Substitutions in a minibinder directed at a Bacillaceae transposase family protein

The target is a transposase family protein from Bacillaceae, or possibly one domain of it.

Target sequence: MTENELLQMALNLGSGWKVDYVEFNPNEKKLHIFISTVKGSTFECPTCGNQAPIYDHGRERIWRHLNFFQFETYIHGRLPRTYCSQCNGSPKTIRPNWAIERSGFSV

Starting binder sequence: QRYLDLILSLFPEGSPEERKLDAKHNLDLLESAAGKKVFLFFLKKYEGLDATIIVTEKSKNTVEIIIEVDGKKIIIIFDKKKGKYVDYSIEEN

Backbone model:
Amino acid sequence: MTENELLQMALNLGSGWKVDYVEFNPNEKKLHIFISTVKGSTFECPTCGNQAPIYDHGRERIWRHLNFFQFETYIHGRLPRTYCSQCNGSPKTIRPNWAIERSGFSV
Amino acid sequence: QRYLDLILSLFPEGSPEERKLDAKHNLDLLESAAGKKVFLFFLKKYEGLDATIIVTEKSKNTVEIIIEVDGKKIIIIFDKKKGKYVDYSIEEN
């Protein structure tokens, strides 16, 4: 089993996300995990909860995640915005369950 | 001997609130099959340690973690409510 496959399972990202690449620095005890959205995926509209297609992606961001054991863990990715035709509103950024900021401490 | 310090540092006693969150996250990982595999994979590949791990819920708030490594059995008692370990012991195999 590869590092990507193990971390994908352990992160529990959800069906719309995948681990593309893992960069591991054992000397610094740092783990960098690069994720992206799965092409063609839908995500919950933040307003109504209905599944909505991806409108676009924001900029590359880095989240300081909770440690994986001894490793300081960083998630790299871009949050999609959804456009829900039923809400008739502007595109909205999703709220992923895995985006925990260590210093800010969010769910 | 240094691996003992490493293992205990994953479950700090009386540490800052952020370290309690890391300890809780590490426990959640070790309670899962995928998380155990990640832990053992990292220990073997990056620390050179062959280990086994058993995690047993002793009560609603108490988890026993048994790690066998280097001819030793390390037993950690983790308090889920406090978010930290509260006892440990080492047994020679």
């Amino acid at each position: 089993m590869t590092e990507n496959e193990l971390l994908q399972m352990a992160l529990n990202l959800g069906s719309g996300w995948k681990v593309d690449y893992v960069e591991f620095n054992p000397n610094e005890k740092k783990l960098h995990i690069f994720i992206s959205t799965v092409k063609g995926s839908t995500f919950e509209c933040p307003t109504c909860g209905n599944q909505a297609p991806i409108y676009d992606h924001g900029r590359e961001r880095i989240w300081r995640h909770l440690n994986f054991f001894q490793f300081e863990t960083y998630i790299h990715g871009r949050l999609p915005r959804t456009y829900c035709s039923q809400c008739n509103g502007s595109p909205k950024t999703i709220r992923p369950n895995w985006a925990i900021e260590r210093s800010g401490f969010s769910v | 001997q240094r691996y003992l310090d490493l293992i205990l540092s994953l479950f700090p006693e009386g540490s800052p609130e952020e370290r309690k969150l890391d300890a809780k996250h590490n426990l959640d990982l070790l309670e899962s099959a995928a998380g155990k595999k990640v832990f053992l994979f990292f220990l073997k590949k990056y620390e050179g340690l062959d280990a086994t791990i058993i995690v047993t819920e002793k009560s609603k708030n108490t988890v026993e973690i048994i790690i066998e490594v280097d001819g030793k059995k390390i037993i950690i008692i983790f308090d889920k409510k406090k978010g930290k370990y509260v006892d440990y012991s080492i047994e020679e195999n």

All structures and binding changes described here come from computational predictions of each variant's interface, and none is measured.

The first mutant, D22N/F41M, has higher predicted affinity than the starting design. In binder helix 2, D22 hydrogen bonds to the backbone and side chain of target N67 and forms a salt bridge with target R102. The neutral N22 keeps only the backbone bond and the packing against N67. In helix 3, M41 still touches target E3 but loses the contact F41 made with target L6. Elsewhere, binder E18 lets go of target R102, binder P12 meets target N67, and binder S9 gains a backbone hydrogen bond with target Q70. These new contacts may outweigh the lost salt bridges, but neither substitution can be credited alone. Both are carried forward.

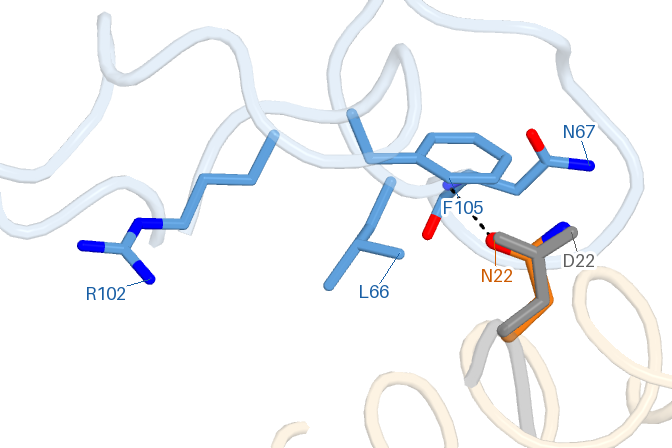
D22N is shown with the old side chain in gray, the new one in orange, and target L66, N67, R102 and F105 in blue. Here and below, any dashes link polar atoms that lie close in one sampled model; some don't hold up in repeat predictions, and the text doesn't count them.

R2K/E47L ranks worse than the running best and is dropped. Neither position 2 in helix 1 nor position 47 in helix 3 holds a stable target contact in either design. Binder K45 gains packing against target E3 while binder P12 loses target N67, shifts that do not clearly explain the decline.

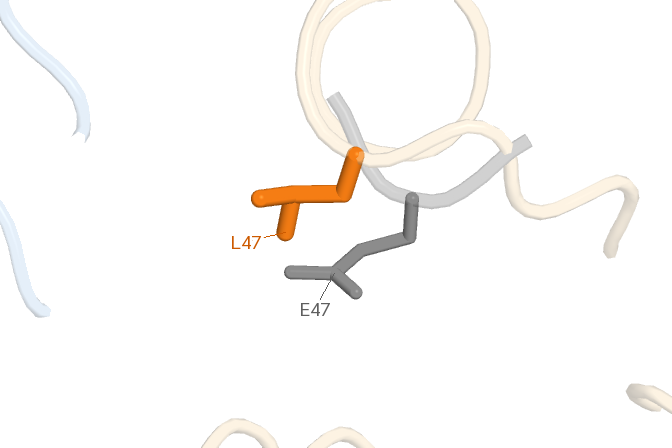
E47L is shown, with no target residue near enough to draw.

With S9V/L21Y, predicted affinity falls sharply. In the running best, S9 in helix 1 pairs its backbone with that of target Q70, and L21 in helix 2 rests against target F105. The mutant cannot be placed reliably on the target, so its contacts are unknown. A branched valine might disturb the backbone pairing, or tyrosine might fit poorly beside F105.

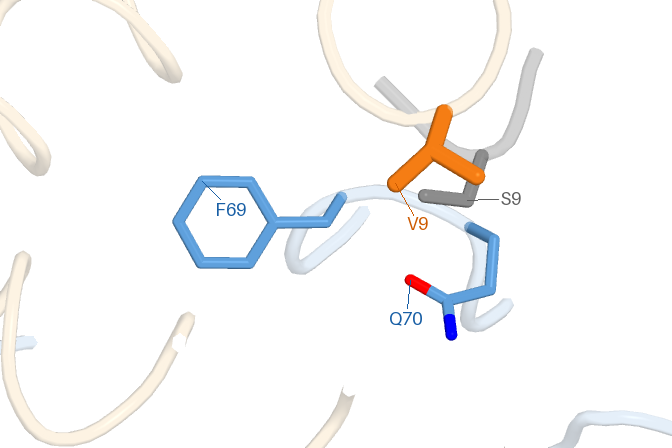
S9V is shown with target F69 and Q70.

The modelled interaction gets stronger with L27V/E31K, which becomes the running best. Both positions lie in helix 2, and neither steadily touches the target before or after, so the contacts do not account for the gain. The smaller side chain or the reversed charge could act indirectly, through the binder's own packing or its electrostatics.

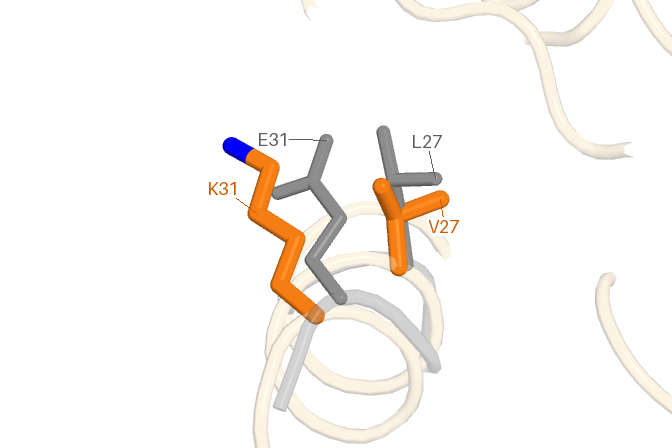
L27V and E31K are shown, with no target residue close enough to include.

N22S/A34F/F42I is predicted to weaken binding greatly, and no dependable bound arrangement emerges. Before the change, binder N22 bonds to the backbone of target N67. In helix 3, A34 sits against target M9 and A10, and F42 lies among target F24, F69 and F71. Serine may be too short for the hydrogen bond, a ring may crowd the space alanine occupied, and isoleucine gives up aromatic packing, but this mutant cannot separate those effects.

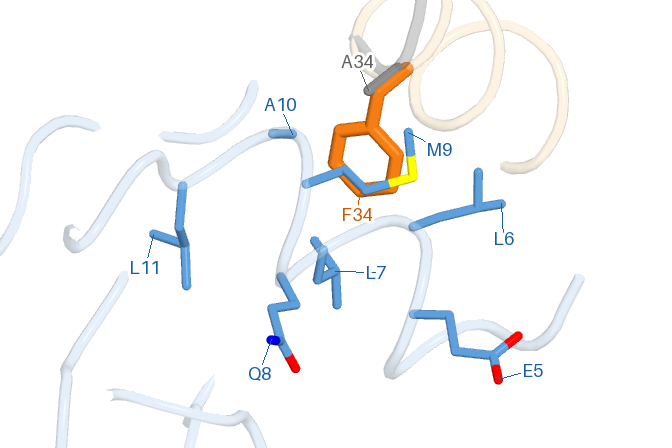
A34F, laid onto the earlier design's pose, is shown with target E5, L6, L7, Q8, M9, A10 and L11.

E18W/F42V ranks far below the running best. In helix 2, tryptophan keeps the contact E18 made with target F105 and extends to target R64 and L66. The smaller V42 retains target F24 and F71 but no longer reaches F69. Binder H25 loses target F68, while binder V38 gains it and binder L29 gains target A10. The added contacts bring no net benefit, perhaps because they come with poorer seating against the target's aromatic residues.

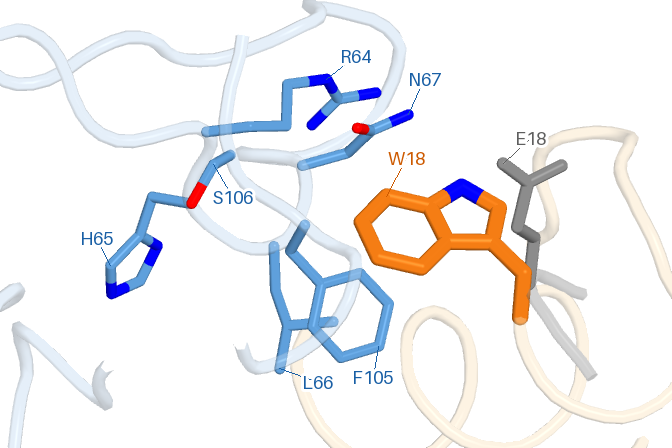
E18W is shown with target R64, H65, L66, N67, F105 and S106.

Predicted affinity is much lower for L21F/V38I. Binder L21 packs against target F105, whereas phenylalanine only grazes G104 and F105. In helix 3, I38 keeps valine's contacts with target L6 and L7 but loses F69, and binder H25 again separates from target F68. Both replacements are larger and still hydrophobic, yet both pack less well, which suggests that shape matters here as well as hydrophobicity.

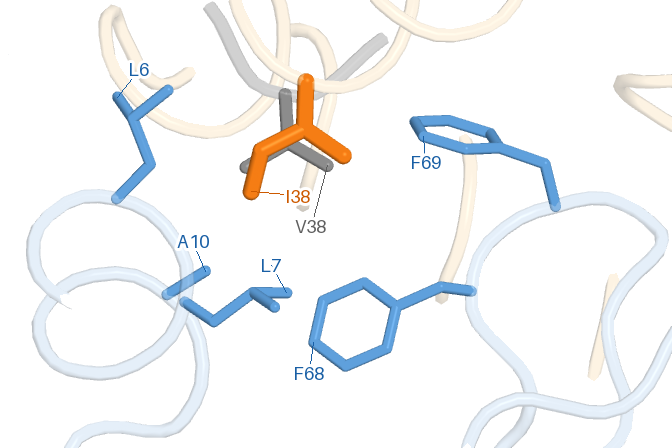
V38I is shown with target L6, L7, A10, F68 and F69.

M41A/Y46R makes the modelled interaction weaker. Both substitutions lie in helix 3, where alanine scarcely reaches target E3, the packing partner of M41. Y46 lies against target F24 and P26, and arginine keeps only F24. Binder F42 also loses target F69 and binder H25 loses target F68, although binder L29 and V38 pick up target A10 and F68, respectively. Thinner nonpolar packing along this part of the helix is a plausible cause.

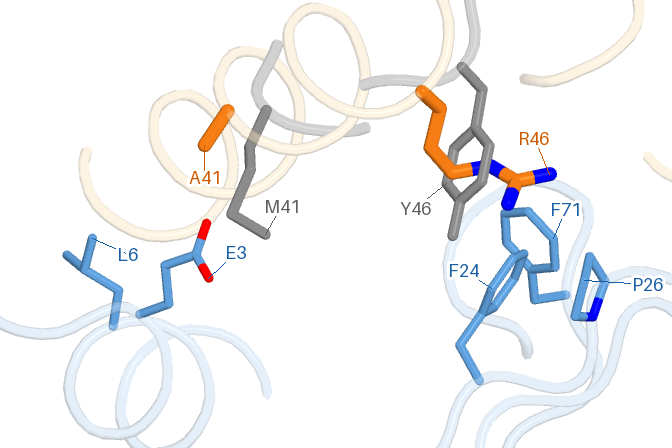
Y46R and M41A are shown with target E3, L6, F24, P26 and F71.

For S9L/N26D/F42M, predicted affinity falls steeply, and the binder's position on the target becomes uncertain. In the running best, binder S9 bonds to the backbone of target Q70, N26 in helix 2 bonds to the backbone of target F69, and binder F42 contacts target F24, F69 and F71. Aspartate lacks asparagine's amide donor and would put a charge beside a hydrophobic residue, while methionine replaces a rigid ring with a flexible chain. Any of the three substitutions could contribute.

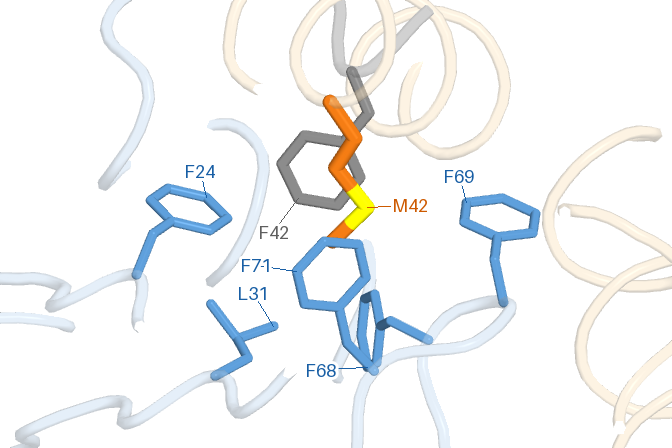
F42M is shown with target F24, L31, F68, F69 and F71.

L30Y/F39Y ranks far worse than the running best. L30 in helix 2 and F39 in helix 3 both touch target F69, as do the tyrosines that replace them. However, binder L10 loses target F69, binder H25 loses target F68, and binder S9 loses its backbone bond to target Q70. Binder V38 and F42 now meet target F68, and binder L29 meets target A10. The extra bulk and hydroxyl groups may distort the nonpolar pocket around F69 and shift the target loop that carries it.

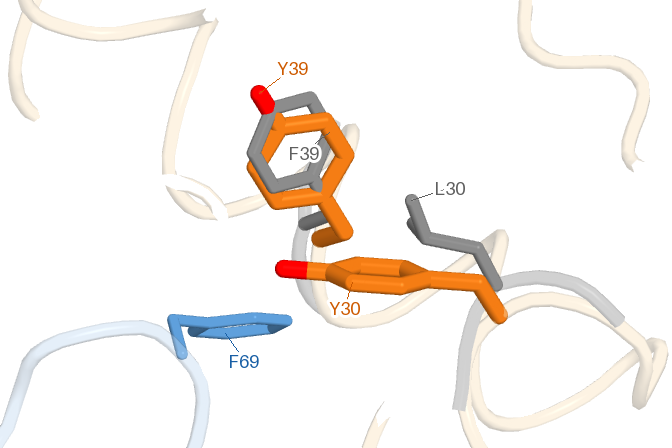
F39Y and L30Y are shown with target F69.

The modelled interaction is much weaker with L29F/L30K, for which no trustworthy complex is obtained. These adjacent helix 2 leucines both contact target F69 in the running best, and L29 also contacts target F68. Lysine would probably bring a charge into that nonpolar site, and phenylalanine may be too bulky beside the target's rings.

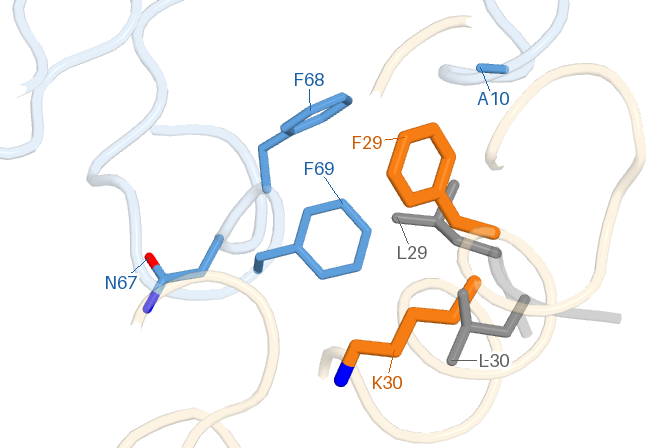
L29F and L30K are shown with target A10, N67, F68 and F69.

P12Q/N22Y/K37I is predicted to weaken binding severely. Binder P12, in a loop, and binder N22 both lie against target N67, while K37 in helix 3 leans on target L6. The mutant's placement is too uncertain to assign new contacts. Tyrosine is unlikely to reproduce asparagine's short hydrogen bond to the N67 backbone, and removing proline may loosen the binder loop, but neither explanation is tested alone.

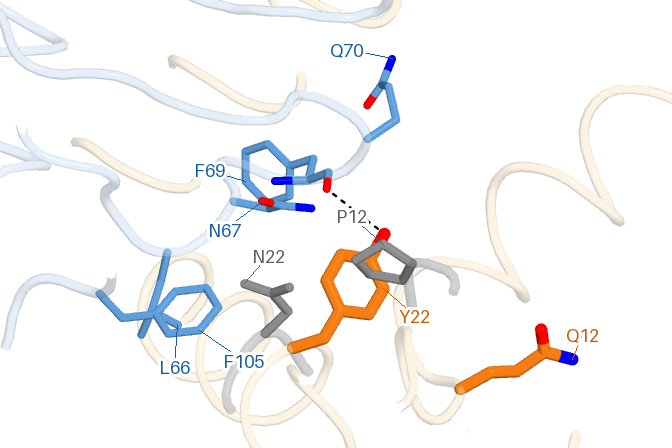
N22Y and P12Q are shown with target L66, N67, F69, Q70 and F105.

Predicted affinity rises with L6I/L8K/Y46S, and all three substitutions pass into the running best. Binder positions 6 and 8, in helix 1, have no persistent target contact on either side of this comparison. S46 gives up tyrosine's packing against target F24 and P26 and only brushes P26 and Q70. Meanwhile binder K45 gains target F24, and binder F42 exchanges target F69 for target L31. Removing the large ring may let helix 3 settle differently, although an indirect effect from helix 1 is also possible.

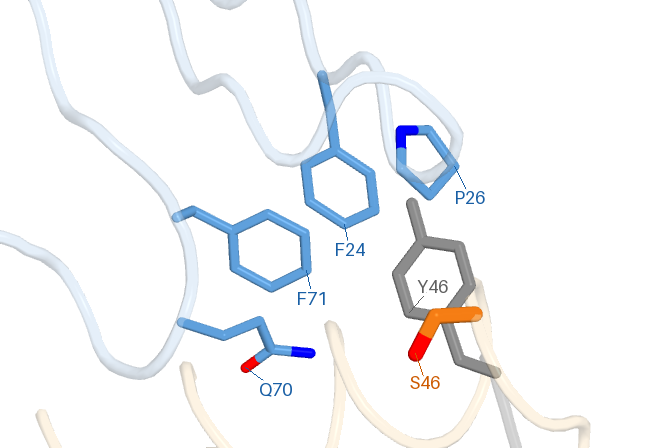
Y46S is shown with target F24, P26, Q70 and F71.

L10R/N22Q/K45Q has lower predicted affinity than this new running best. In helix 1, L10 packs against target F69, whereas R10 takes over the backbone bond and packing with target Q70 from binder S9. Binder Q22 preserves asparagine's contacts with target N67, but binder P12 loses that residue. In helix 3, Q45 stays against target F24 and replaces the salt bridge to target E3 with a hydrogen bond. The loss of leucine packing or of the charge pair could underlie the decline.

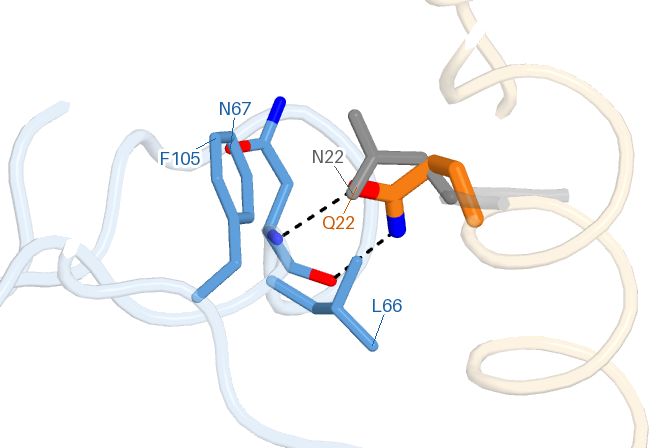
N22Q is shown with target L66, N67 and F105.

With A34M/V38F, the modelled interaction gets far weaker. Binder M34 touches target M9, as alanine did. Binder F38 keeps target L6 and L7 but contacts F68 in place of F69, and binder K37 comes away from target L6. Every mutant that enlarges binder position 34 or 38 fares poorly, suggesting limited room on this face of helix 3, though none changes just one residue.

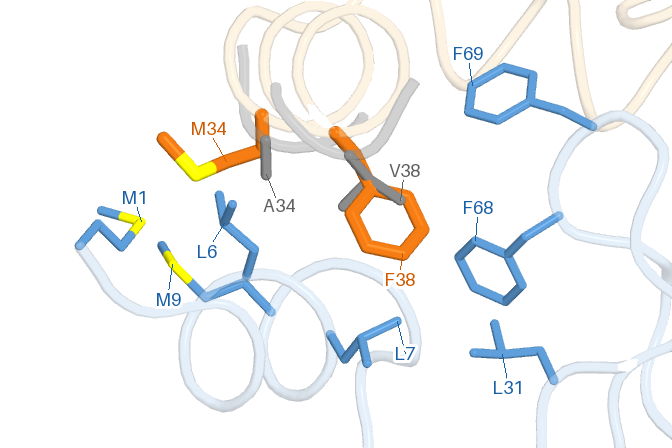
V38F and A34M are shown with target M1, L6, L7, M9, L31, F68 and F69.

K37N/F42I leaves predicted affinity essentially unchanged and is not adopted. Binder N37 maintains lysine's contact with target L6, and binder I42 keeps target F24 and F71 while losing L31. An aromatic ring at position 42 therefore seems dispensable in this background. This hints that the large drop with N22S/A34F/F42I owes more to the other two substitutions, although the surrounding sequence differs.

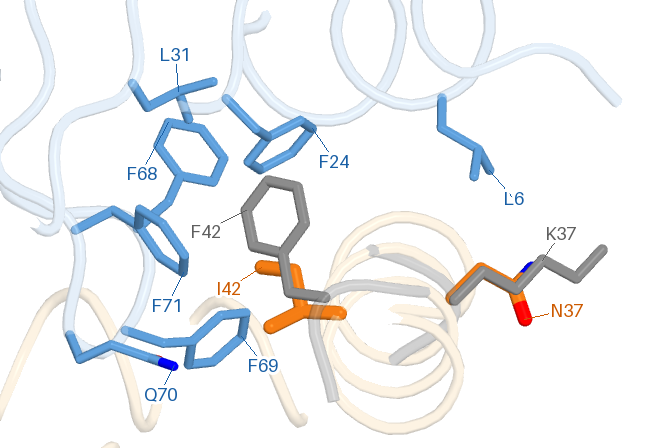
F42I and K37N are shown with target L6, F24, L31, F68, F69, Q70 and F71.

The best design overall carries L6I/L8K/D22N/L27V/E31K/F41M/Y46S. It ranks far better than the starting design, and its interface is predicted with confidence.

Final binder sequence: QRYLDIIKSLFPEGSPEERKLNAKHNVDLLKSAAGKKVFLMFLKKSEGLDATIIVTEKSKNTVEIIIEVDGKKIIIIFDKKKGKYVDYSIEEN

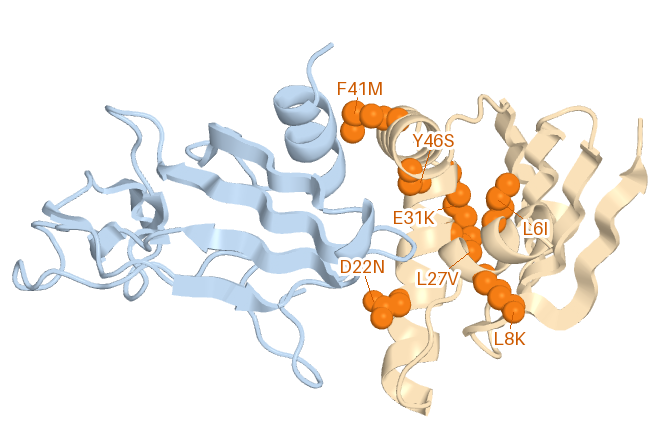
The whole final complex is shown with the target in pale blue, the binder in pale orange, and side chains that differ from the start as orange spheres.

The predictions favor a binder that holds the target loop from L66 to Q70 through both its backbone and its side chains. Binder S9 pairs with the backbone of target Q70, while the polar N22, H25 and N26 of the binder supply hydrogen bonds to the target backbone at N67 and F69. Nonpolar binder residues L10, L29, L30, V38 and F39 surround target F69, and binder E18 and L21 cover target F105. Along helix 3, the preference appears to be for small residues at 34 and 38, a sizeable hydrophobic residue at 42 against target F24 and F71, and a lysine at 45 opposite target E3.

The predictions argue against added bulk at binder positions 21, 34 and 38, charged or bulkier polar groups around target F69, and hydrophobic replacements for binder S9. The predicted gains all leave the nonpolar pocket residues in place and come with a conservative change at position 22 or with substitutions at the edge of the interface or away from it. Because every mutant combines substitutions, these preferences for individual positions remain inferences.